# Fitting a helical minibinder to the RYK WIF domain

A surface that mixes oily side chains with charges and exposed backbone poses a chemical problem: a binder must cover the greasy parts without stranding polar groups away from water. The target here, the WIF domain of the human tyrosine-protein kinase RYK, offers such a surface to an 81-residue minibinder. All structures and binding effects below are computed, not measured.

Target sequence: LYLSEDEVRRLIGLDAELYYVRNDLISHYALSFSLLVPSETNFLHFTWHAKSKVEYKLGFQVDNVLAMDMPQVNISVQGEVPRTLSVFRVELSCTGKVDSEVMILMQLNLTVNSSKNFTVLNFKRRKMC

Starting binder: GPPVAFSELEAEQIFEENFDEIVARLRALGLYKGGGRPELPEFLFLRWMSFYDKAVEEGLLIETPEQMLDEFIRYLVELEQ

At the start, the binder's first helix lies against target R22, L25, S27 and Y29, while its second covers a hydrophobic patch around target I12, L14, L18 and F33. Each step modifies the best design so far, called the parent sequence.

## What do G to N at position 35, L to I at position 46 and M to Q at position 49 do?

Together they are predicted to improve binding, and the variant becomes the parent sequence. In the binder's second helix, M49 has no steady partner, whereas Q49 rests against target Y19 and hydrogen bonds to its backbone, something an amide does well. Binder I46 trades target A16 for V8 while keeping I12, L14 and L18. Loop position 35 makes no lasting contact either way. The new hydrogen bond is a plausible cause, but the changes cannot be separated here.

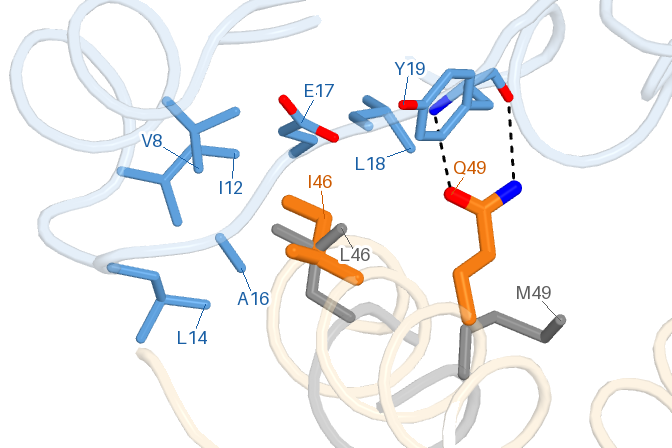
L to I at position 46 and M to Q at position 49, with old side chains gray, new ones orange, and target residues, including V8, L18 and Y19, blue. Here and below, any dashes link polar atoms that lie close in one sampled model; the discussion ignores those that don't recur across predictions.

## How do E to Q at position 8 and E to I at position 12 fare?

The pair is expected to hurt and is dropped. In the first helix, binder E8 forms a salt bridge with target R22; neutral Q8 instead hydrogen bonds to target R22 and N23. Binder E12 hydrogen bonds to target S27 and lies against Y29, but I12 only grazes them. This polar stretch probably prefers a carboxylate at one or both positions.

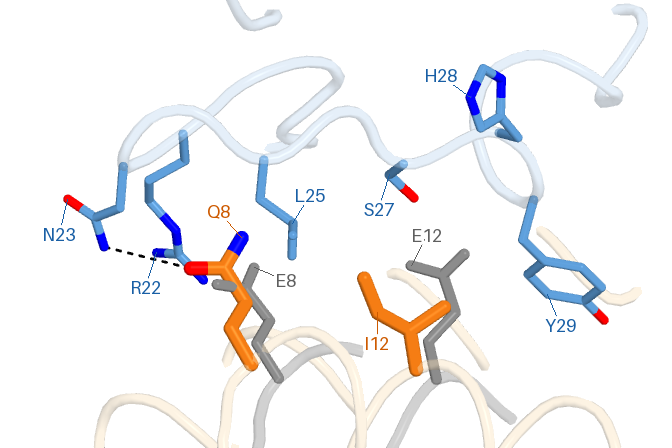
E to Q at position 8 and E to I at position 12, near target R22, N23, S27 and Y29.

## What about R to K at position 37, P to L at position 41 and Q to I at position 49?

This variant is predicted to bind far worse, so the parent sequence stays. Binder K37 lacks the arginine's hydrogen bond to the backbone of target L11. Binder I49, with no polar side-chain atoms, loses target Y19 and merely brushes R22. Binder L41 settles against target F33, which apparently cannot make up for those losses.

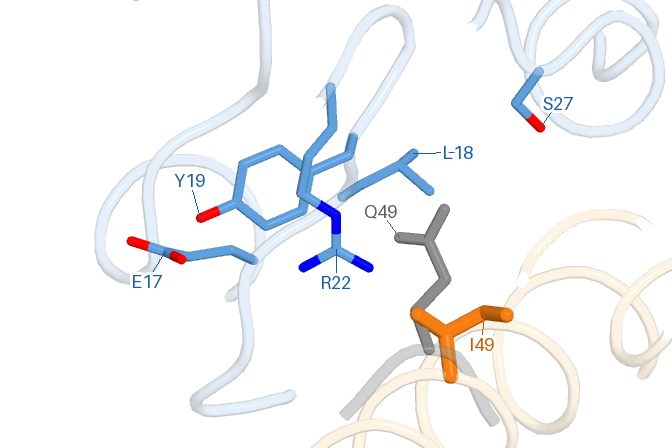
Q to I at position 49, with target L18, Y19 and R22.

## What does P to A at position 38 do?

It is predicted to stabilize the complex and is carried forward. Neither residue at this binder loop position touches the target steadily, though binder L9 gains contact with target L25. The contacts offer no clear explanation; removing proline's ring may let the loop relax.

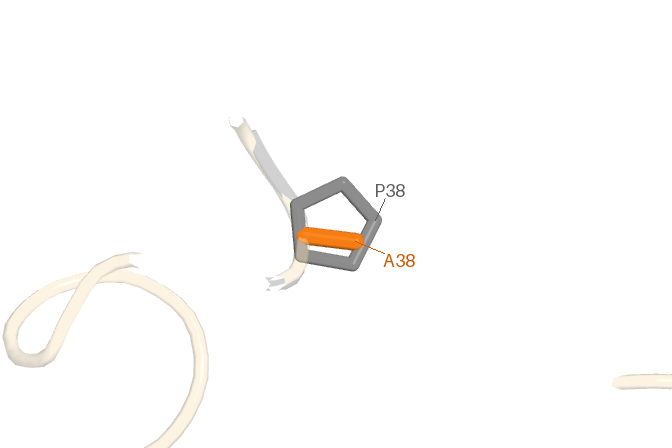
P to A at position 38, with no target residue close enough to show.

## What follows from F to W at position 15 and I to W at position 46?

These changes are predicted to impair binding severely, and neither is kept. In the parent sequence, F15 leans on target Y29, and I46 nestles among target V8, I12, L14 and L18. The variant cannot be placed reliably on the target, so its contacts are unknown. Tryptophan may be too bulky at one or both sites.

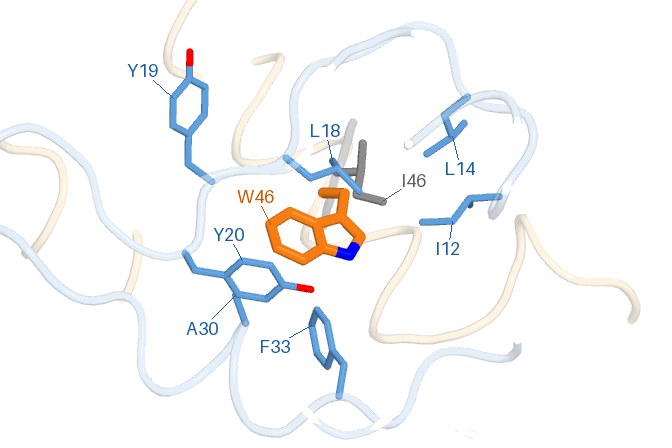
I to W at position 46, with target I12, L14, L18 and F33.

## How do E to I at position 16 and G to P at position 36 play out?

They are expected to help, and both enter the parent sequence. Binder position 16, in the first helix, touches target Y29 before and after, but isoleucine offers the ring a more hydrophobic neighbor. Binder P36 makes no steady contact, yet nearby R37 and A38 now lie against target I12. Meanwhile, binder P41 loses target F33 and binder I46 loses target I12. A stiffer loop, a better match to the ring, or both could be responsible.

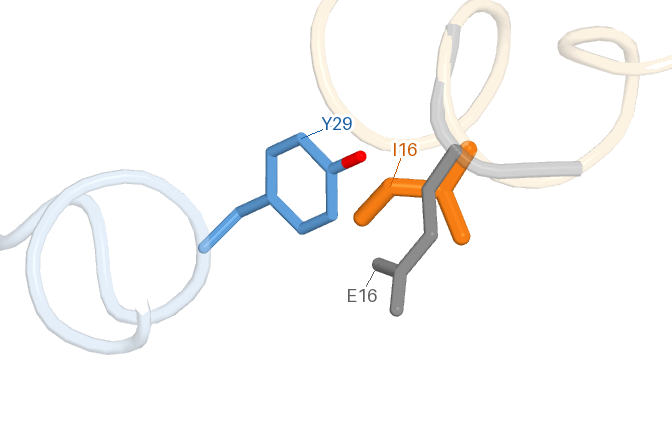
E to I at position 16, beside target Y29.

## What happens with L to F at position 9?

Predicted binding is about the same, so leucine stays. Either side chain reaches from the first helix to target L25, suggesting that leucine is already large enough. New contacts elsewhere, including a salt bridge from binder R37 to target E40, bring no evident benefit.

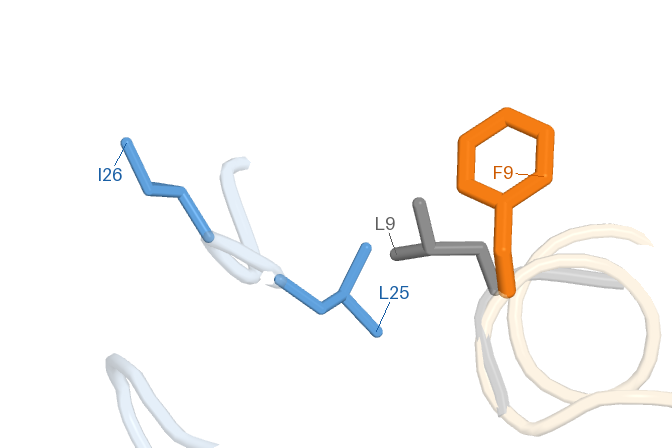
L to F at position 9, next to target L25 and I26.

## What is the effect of Q to Y at position 49?

It is predicted to diminish binding sharply and is discarded. Binder Q49 hydrogen bonds to the backbone of target Y19, while the replacement loses that residue and only skims target R22. Binder E12 also loses its bond to the backbone of target Y29. This lone change shows that position 49 matters in the model: a rigid ring probably cannot put its hydroxyl where glutamine puts its amide.

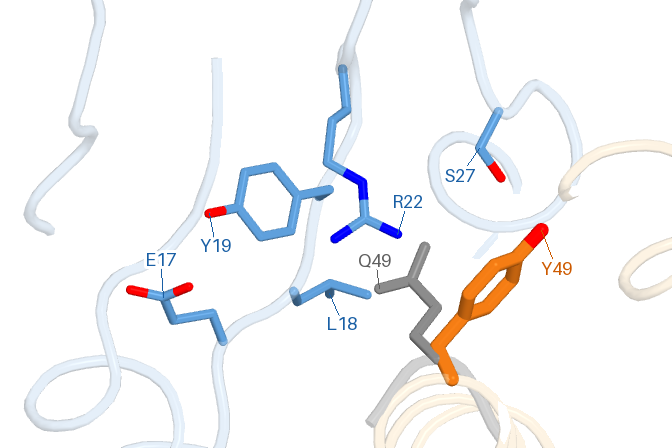
Q to Y at position 49, with target L18, Y19 and R22.

## How do R to Y at position 37 and A to W at position 38 compare?

The design is predicted to bind worse, leaving the parent sequence in place. Binder R37 and A38 both touch target I12, and neither aromatic replacement holds a steady contact. Large rings seem to fit this loop poorly.

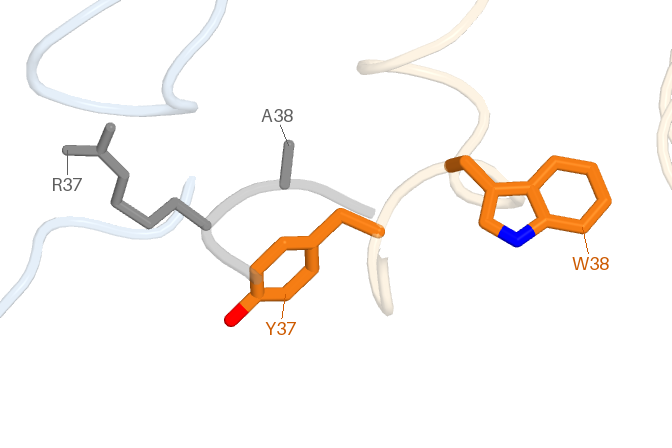
R to Y at position 37 and A to W at position 38, with the old binder overlaid on the new pose and no target residue in range.

## What comes of I to Q at position 16, L to S at position 40 and F to H at position 43?

Binding is expected to hold about level, and none is adopted. Binder Q16 still meets target Y29, and position 40 stays out of contact. Binder H43 keeps target L14 and adds packing and a backbone hydrogen bond with target I12. However, binder R37 and A38 let go of that same residue, so gains and losses may cancel.

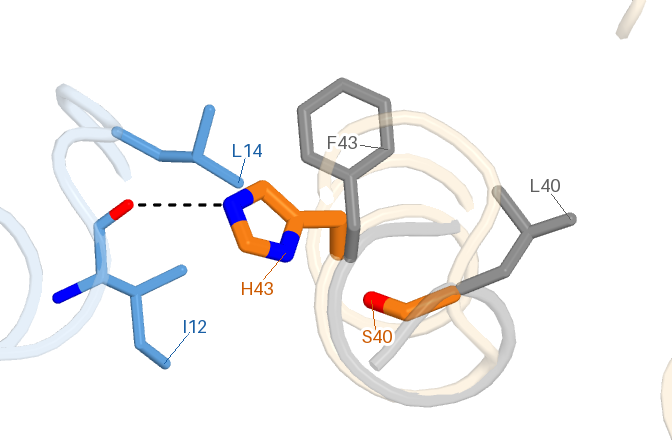
F to H at position 43 and L to S at position 40, with target I12 and L14.

## What does L to S at position 40 do alone?

It leaves predicted binding essentially unchanged, and the parent sequence stands. Neither side chain at this second-helix position engages the target, which likely explains the tolerance. Binder Q49 loses its packing on target Y19 but keeps its hydrogen bond, hinting that the bond matters more.

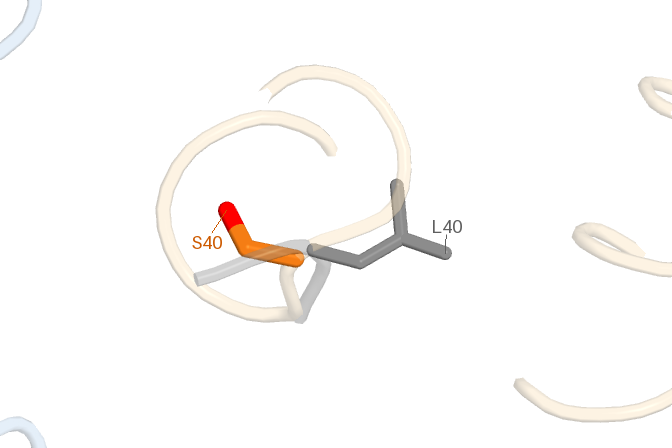
L to S at position 40, with no target residue near enough to draw.

## What about E to L at position 12, I to W at position 46 and R to M at position 47?

The combination is predicted to destabilize the complex greatly and is set aside. No trustworthy bound arrangement emerges. Leucine cannot reproduce binder E12's hydrogen bonding to target S27 and Y29, while binder R47 has only glancing contacts to lose. Both variants with W46 lack a reliable pose, suggesting crowding near target L14 and L18, though neither isolates that change.

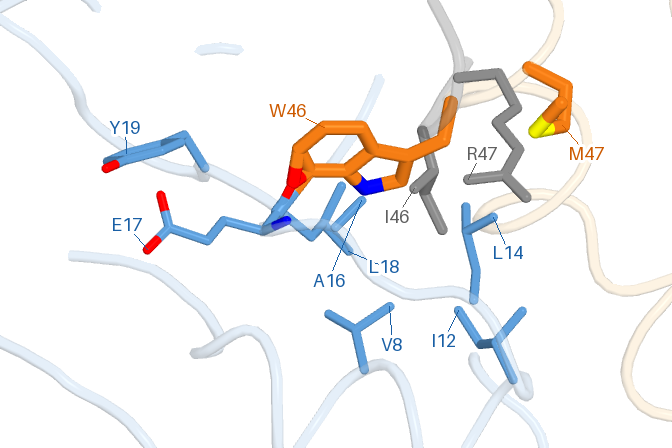
I to W at position 46 and R to M at position 47, near target V8, L14, A16 and L18.

## How does I to V at position 46 fare?

Little difference in binding is predicted, so isoleucine remains. One carbon smaller, binder V46 keeps target L14 and L18 but no longer reaches V8. That last contact appears dispensable.

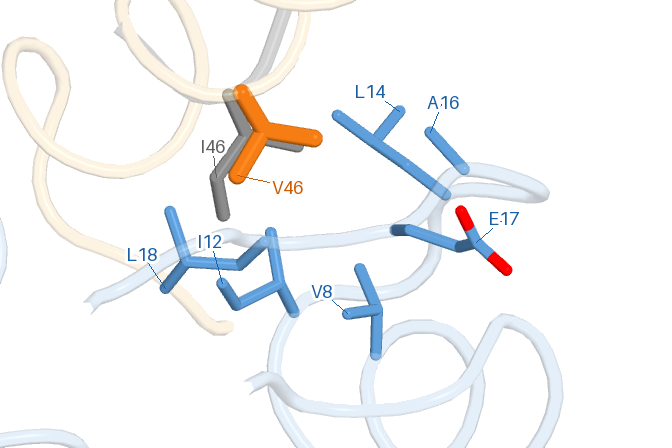
I to V at position 46, among target V8, L14 and L18.

## What do E to D at position 8, R to M at position 37 and S to L at position 50 do?

They are expected to hurt badly and are not retained. Binder D8 preserves the salt bridge to target R22 but loses the packing, and binder M37 gives up target I12. Binder L50 presses on target A16, which serine hardly reaches. Elsewhere, binder E12 loses its bond to the backbone of target Y29. The shorter acid or bulkier leucine may shift the helices, but no single change can be blamed.

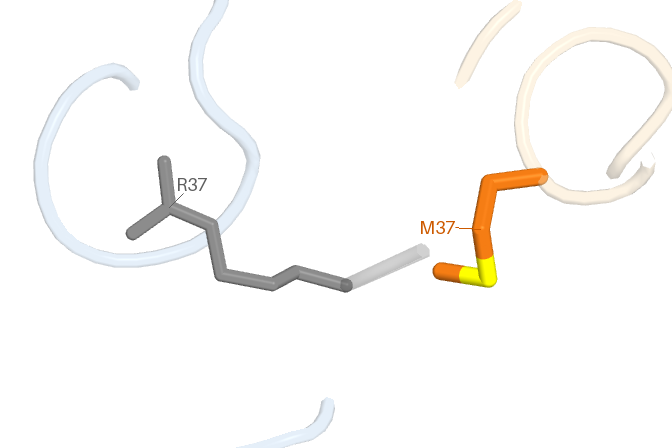
R to M at position 37, with the old binder superimposed on the new pose and no target residue in range.

## What does this target want from a binder?

The best design overall is the parent sequence from the sixth step, predicted to bind far better than the start. It carries the new residues I16, N35, P36, A38, I46 and Q49.

Final binder: GPPVAFSELEAEQIFIENFDEIVARLRALGLYKGNPRAELPEFLFIRWQSFYDKAVEEGLLIETPEQMLDEFIRYLVELEQ

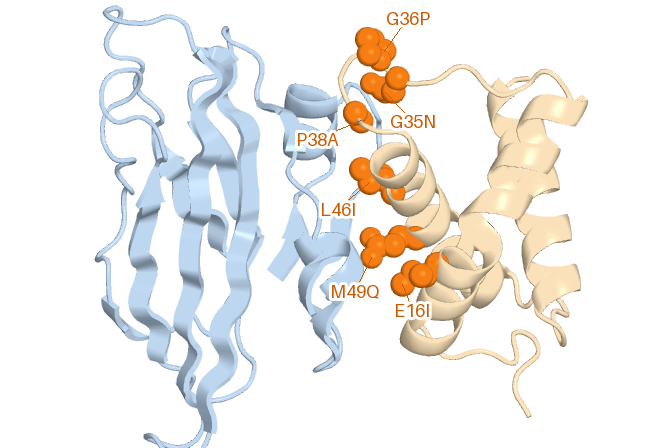
The final complex, with the target pale blue, the binder pale orange and side chains that differ from the start as orange spheres.

The predictions favor a hydrophobic center: isoleucine or valine at binder position 46 against target L14 and L18, with binder F45 spanning target L18, Y29, A30 and F33. Binder F15 and I16 cover target Y29, and leucine or phenylalanine at position 9 meets target L25.

Around that center, they favor well-placed polar groups. The clearest case is binder Q49 at the backbone of target Y19. Glutamates at binder positions 8 and 12 suit target R22 and S27, though that evidence comes from combined changes. In the binder loop, the preferred arrangement sets R37 and a small A38 against target I12.

The predictions argue against tyrosine at position 49 and, less directly, against isoleucine there, tryptophan at 46, hydrophobic replacements at 12 and large rings at 37 and 38. Compact hydrophobic packing with the surrounding hydrogen bonds intact is expected to serve best.